# Designing a helical minibinder for AP19

The target is clathrin coat assembly protein AP19 from Vairimorpha, and the sequence used may represent one domain of it. The binding site combines a strand and its neighbouring loops with a helical surface rich in aromatic side chains. A 71-residue minibinder meets it with two helices.

Target sequence: MINKLLVFTENKETRIVRTYADTYTDDEIKEIILLEKDSNIIGDIIFKKFDDIYFCLVVKNENELYALGLINTLVETLNYKFPNLTDINFVYQFKEIYDIIDSMFVGGYVIQ

Starting binder: SKEYQKLNLKELKRAMKINLKAFKKHLKKEKKEAGSSSSSDDDGEDSEKLVEKLLKEMKKEMEEFLEEQLQ

The predicted pose of the binder on its target:
Amino acid sequence: MINKLLVFTENKETRIVRTYADTYTDDEIKEIILLEKDSNIIGDIIFKKFDDIYFCLVVKNENELYALGLINTLVETLNYKFPNLTDINFVYQFKEIYDIIDSMFVGGYVIQ
Amino acid sequence: SKEYQKLNLKELKRAMKINLKAFKKHLKKEKKEAGSSSSSDDDGEDSEKLVEKLLKEMKKEMEEFLEEQLQ
Repeated sequence: MINKLLVFTENKETRIVRTYADTYTDDEIKEIILLEKDSNIIGDIIFKKFDDIYFCLVVKNENELYALGLINTLVETLNYKFPNLTDINFVYQFKEIYDIIDSMFVGGYVIQ
Repeated sequence: SKEYQKLNLKELKRAMKINLKAFKKHLKKEKKEAGSSSSSDDDGEDSEKLVEKLLKEMKKEMEEFLEEQLQ
């Protein structure tokens, strides 16, 4: 199950947030990730950096490699929809990005 | 379910405030780069008015998005 999706910048600015169950706050996640940058997995926190943007899933009883695959799928979908995806796309096209996320995750369950 | 919606809305409101600041900063950077030529004094007021209009429109879109989250 996915408890939370968080997309944030190196400057600790949240761009996208979806919380499906009670879990870590945005600030807690950012502190944990930025202290352990050389990893993609810290307990239930699964993350990957693409350019200056961190994509994070907080999971419960989920395979970590599967969660990394979900991050890759999301980023590939976003890059297809927004060629040359940059930080500002998350601001200008936030509605479209939330629609993509909501097509992948409903109530913390992955949609095919 | 309603507790989950309130938490999600609170986090979205915070993110939207941060994103509006990023939007304003981006618009000011574009205005500064476009206005590096000093050929027109009145363009400053028209550019400021355009930035304010775009900020108002983005804020309206963010407010509409937040309202949609409540159904």

Every structure here, and every gain, loss or tie, is estimated by computation rather than measured. Each variant carries a pair of binder mutations and is compared with the current lead, initially the starting binder.

## Helix 1 and the target's strand

The first variant changes E to R at position 11 and Q to D at position 69. Binder E11 forms a salt bridge with target K4, packs against V17 and hydrogen-bonds to T19, while Q69 hydrogen-bonds to target R18. This variant is far inferior by the score. D69 gains a salt bridge to R18, though close to the target's acidic D102. R11 still touches V17 but loses the T19 bond and places positive charge beside K4, so repulsion is a plausible cause.

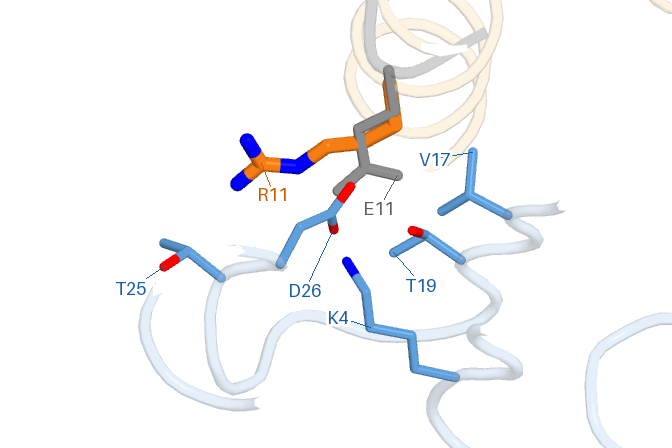
E to R at position 11 amid target K4, V17, T19 and D26, with the old side chain gray, the new one orange and target residues blue. Each close-up shows one of several predicted models, with close polar atoms joined by dashes; a bond that most other predictions lack is treated as absent in the text.

Binder M16 and E61 both rest on target F94. With M to P at position 16 and E to Q at position 61, predicted binding is much weaker. No reliable pose emerges. Proline, which cannot donate a backbone hydrogen bond, probably disrupts helix 1.

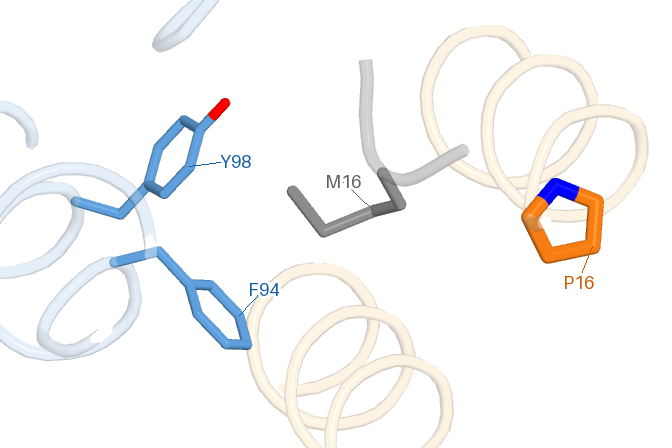
M to P at position 16 near target F94 and Y98, with the variant laid onto the earlier design's pose.

Next come N to D at position 19 and F to G at position 23. Binder N19 hydrogen-bonds to the backbone and side chain of target R15 and touches V91; F23 lies against target V91 and Y92. The pair is predicted to bind far more weakly. D19 forms a salt bridge with R15 but loses the backbone bond, and G23 offers only a backbone hydrogen bond to Y92. Removing the ring likely uncovers a hydrophobic patch, and glycine also tends to loosen helices.

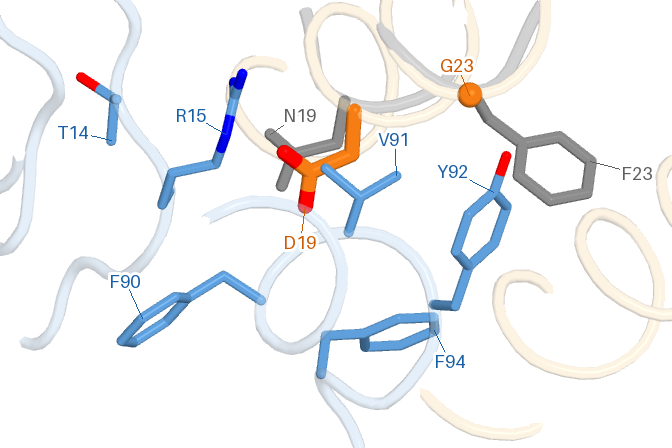
N to D at position 19 and F to G at position 23, near target R15, V91 and Y92.

Another variant combines I to A at position 18, which contacts target E13, with N to I at position 19, the partner of target R15. The score is essentially unchanged, and the current lead stays. A18 only grazes the target, while I19 packs against R15, V91 and F94. Nonpolar contact may compensate for the lost hydrogen bonds.

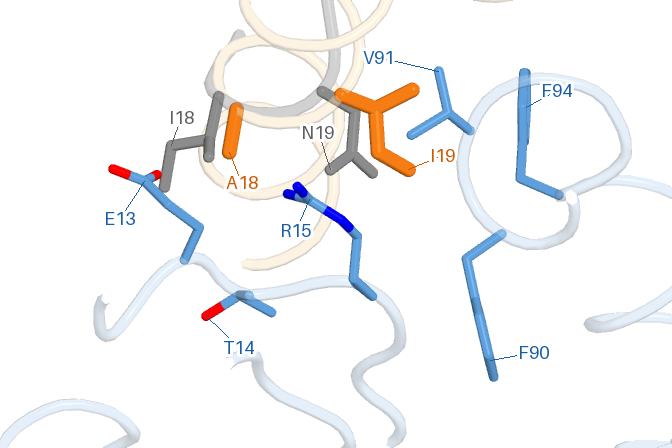
I to A at position 18 and N to I at position 19, near target E13, R15, V91 and F94.

## Helix 2 beside the target's F94, Y98 and R18

Binder Y4 lies on target Y20, and F65 spans target F94, K95 and Y98. Changing Y to E at position 4 and F to L at position 65 gives a variant that is inferior by the score. E4 touches Y20 and A21, and L65 keeps the same partners, but binder M16 and I18 lose their packing. Leucine may fill this aromatic site less well, although either mutation could be responsible.

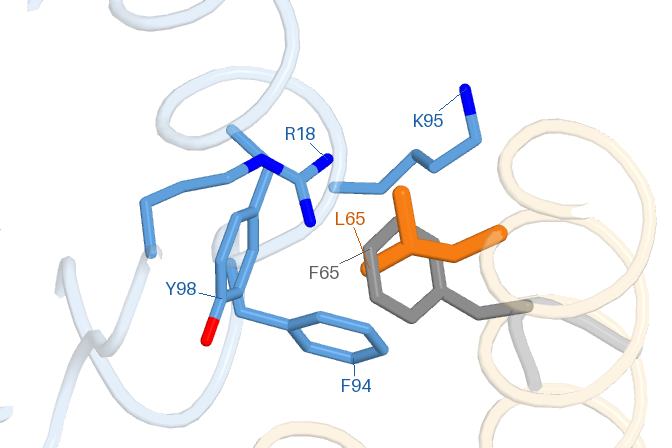
F to L at position 65, against target F94, K95 and Y98.

The next mutations are R to Y at position 14, which has a salt bridge to target D27, and F to S at position 65, on the target's aromatic patch. Weaker binding is predicted. The pose shifts: Y14 reaches target V17 and D26, S65 makes no lasting contact, and binder E11 parts from target K4. Losing both a salt bridge and a large hydrophobic anchor probably lets the binder slide.

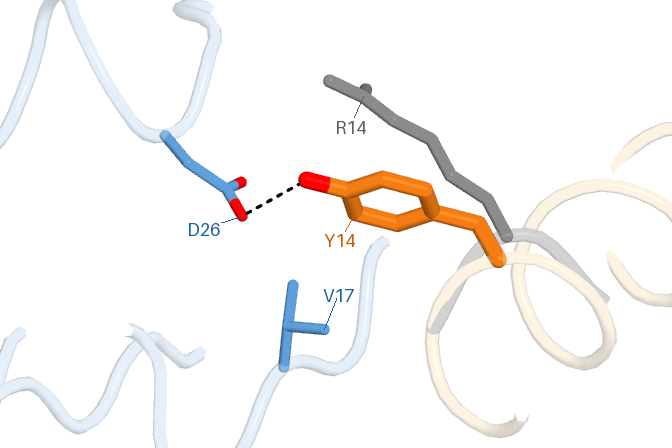
R to Y at position 14 near target V17 and D26, with the old binder laid onto the new pose.

Binder K13 has no stable target contact, whereas Q69 hydrogen-bonds to target R18. A variant with K to R at position 13 and Q to E at position 69 is superior by the score and becomes the current lead, carrying both mutations forward. R13 still makes no stable contact. E69 forms a salt bridge with R18, the likelier source of the gain despite nearby target D102. Aspartate made the same pairing earlier, which suggests that R11 was that variant's main liability.

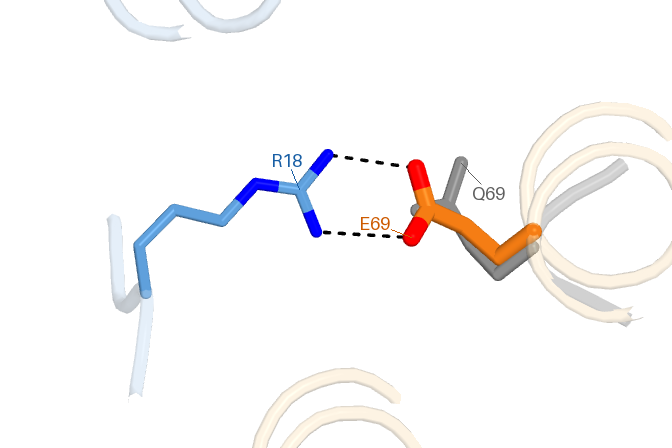
Q to E at position 69, beside target R18.

Now N to R at position 19 accompanies F to D at position 65, replacing the partner of target R15 and the ring against target F94 and Y98. The result is far inferior by the score, and the binder cannot be placed with confidence. Burying aspartate against aromatic rings would be costly, but this pair alone cannot separate the two effects.

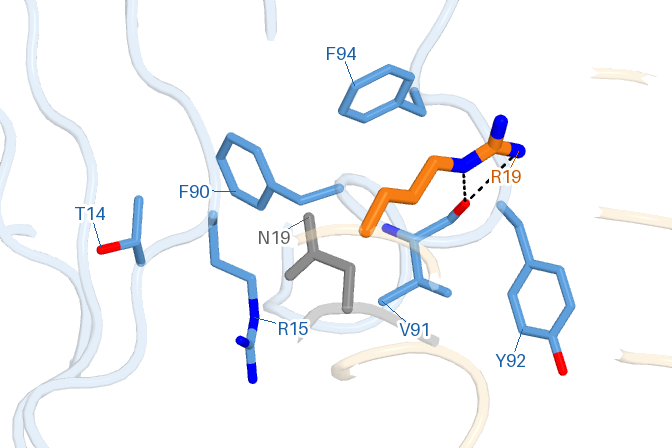
N to R at position 19, near target R15, V91 and F94.

## Packing along both helices

In the current lead, Y4 covers target Y20, A21 and D22, and M58 touches target F94. The variant with Y to I at position 4 and M to L at position 58 is predicted to bind more tightly, and it becomes the current lead. Both new residues keep their predecessors' partners. Binder A15 now meets target T14 and F23 reaches target I88, while H26 leaves target Y92. Compact aliphatic side chains may seat the helices better, though neither mutation can be credited alone.

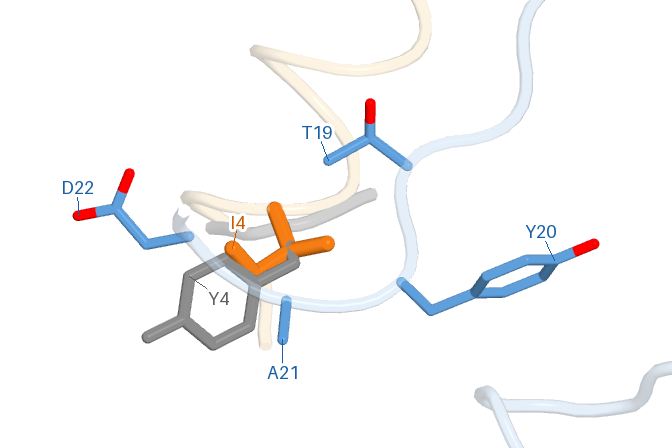
Y to I at position 4, beside target Y20, A21 and D22.

Binder I18 and N19 contact target E13 and R15, respectively. Substituting I to V at position 18 and N to P at position 19 leads to much weaker predicted binding. No dependable pose is found. As at position 16, proline probably distorts helix 1 where it crosses the target.

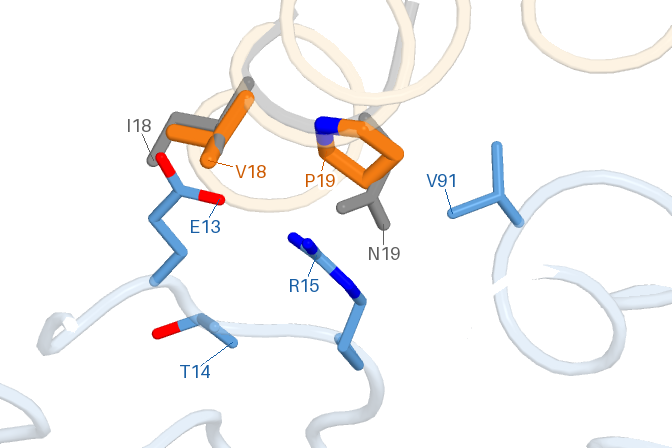
I to V at position 18 and N to P at position 19, near target E13, R15 and V91.

The following variant has L to Q at position 12, which packs against target Y98, and H to Y at position 26, which rests on target I88. It is roughly level by the score and is not kept. Q12 retains Y98 and hydrogen-bonds to the target's V17 backbone, and Y26 retains I88. Helix 2 loses its contacts with target K95, perhaps cancelling the gain.

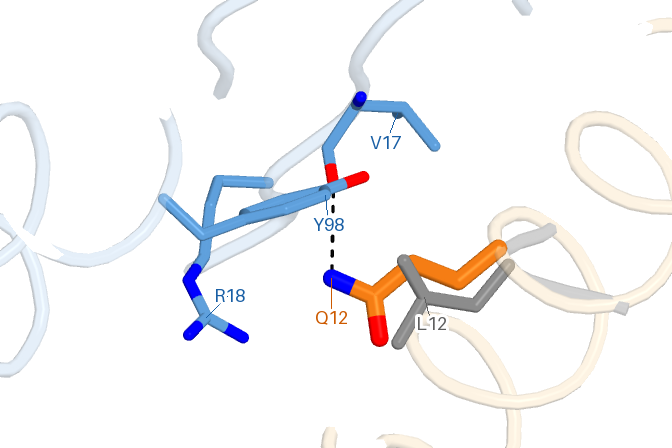
L to Q at position 12, near target V17, R18 and Y98.

I to L at position 18, beside target E13, is then paired with F to Y at position 65, against target F94, K95 and Y98. This combination is predicted to bind more weakly. Y65 keeps its packing and adds a hydrogen bond to target R18, but L18 loses contact, and binder E61 and E64 part from K95. Those losses may outweigh the new bond.

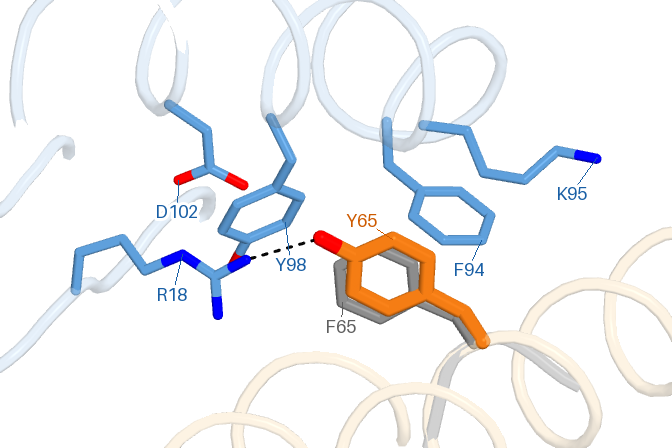
F to Y at position 65, among target R18, F94, K95 and Y98.

## Polar contacts and their hydrophobic neighbours

N to R at position 19 returns, now with H to V at position 26; the old residues contact target R15 and I88, respectively. Predicted binding is about the same, so the current lead stands. R19 hydrogen-bonds to the target backbone at R15, F90 and V91, and V26 still touches I88. Since arginine is tolerated here, D65 probably caused the earlier loss of the pose.

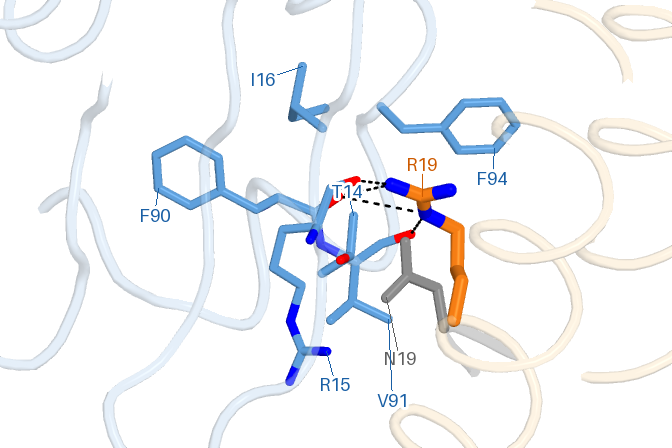
N to R at position 19, near target R15, F90, V91 and F94.

Another pair is N to Q at position 19, bonded to target R15, and L to N at position 58, packed against target F94. By the score, it is far inferior. Q19 touches V91 and F94 without the R15 bonds, and N58 makes only glancing contact. Isoleucine at 19 also lacked those bonds and was tolerated, so the small, polar residue at 58 is the stronger suspect.

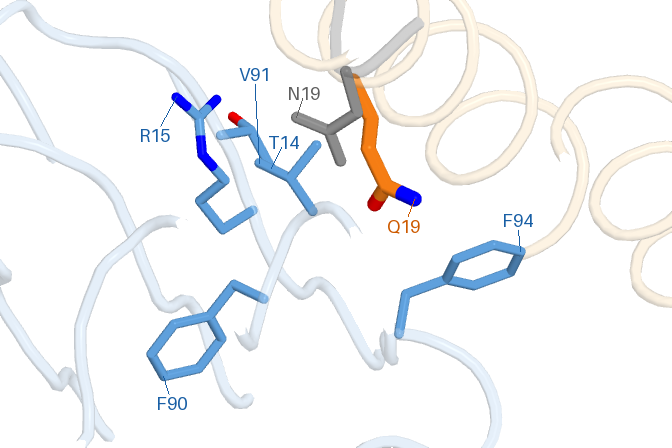
N to Q at position 19, near target R15, V91 and F94.

Binder E11 pairs with target K4 but sits near acidic D26, and E61 touches target F94 and K95. E to Y at position 11 with E to L at position 61 leaves predicted binding little changed, and neither is adopted. Y11 packs against target V17 and D26, while L61 keeps F94. The K4 salt bridge thus seems replaceable, perhaps because tyrosine adds packing and removes repulsion from D26.

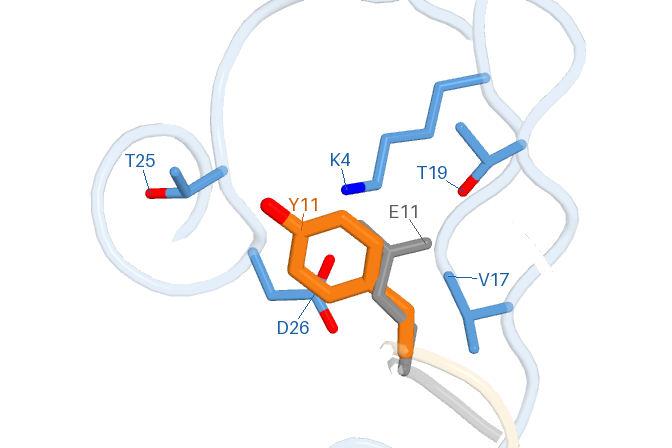
E to Y at position 11, near target K4, V17 and D26.

Binder L7 packs against target T19, and N8 hydrogen-bonds to that residue's backbone. L to I at position 7 with N to E at position 8 is about equal by the score and is not retained. E8 keeps the backbone bond and adds a salt bridge to target R18, but I7 leaves T19 and merely brushes D22. The effects may offset each other.

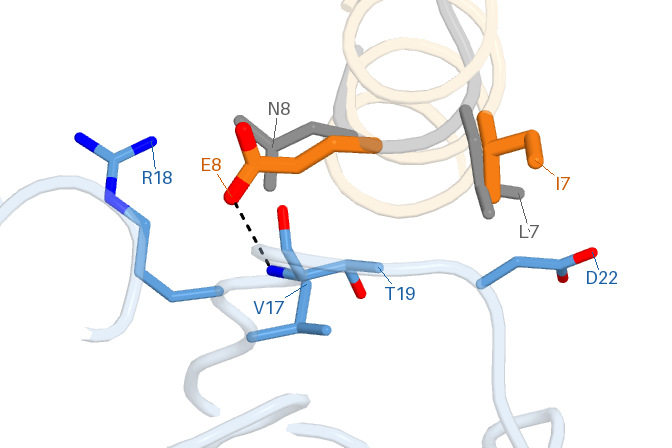
L to I at position 7 and N to E at position 8, near target R18, T19 and D22.

## What the AP19 surface favors

The best design carries I4, R13, L58 and E69. It is superior to the starting binder by the score, and its interface is predicted with confidence.

Final binder: SKEIQKLNLKELRRAMKINLKAFKKHLKKEKKEAGSSSSSDDDGEDSEKLVEKLLKELKKEMEEFLEEELQ

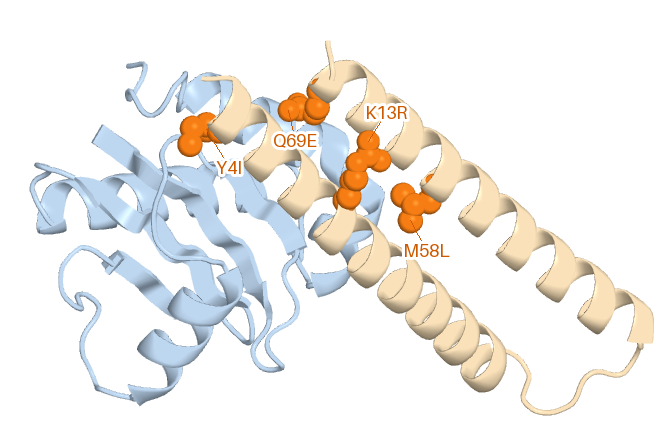
The whole final complex, with the target pale blue, the binder pale orange and side chains that differ from the start as orange spheres.

The predictions favor a hydrophobic core around target F94 and Y98, supplied by binder L12, M16, L58, M62 and F65, with F23 covering target I88, V91 and Y92. Phenylalanine appears best at 65: every variant replacing it fares worse, although each carries a second mutation. Aliphatic residues suit positions 4 and 58.

Around this core, the models favor complementary charges: binder E69 against target R18, E11 against K4, R14 against D27 and E64 against K95. Position 19 accepts asparagine, isoleucine or arginine, apparently through either hydrogen bonding or packing, and position 26 accepts histidine, tyrosine or valine.

The changes to avoid, by these predictions, are proline within helix 1, glycine at 23, positive charge at 11, and small polar or charged residues at 58 and 65.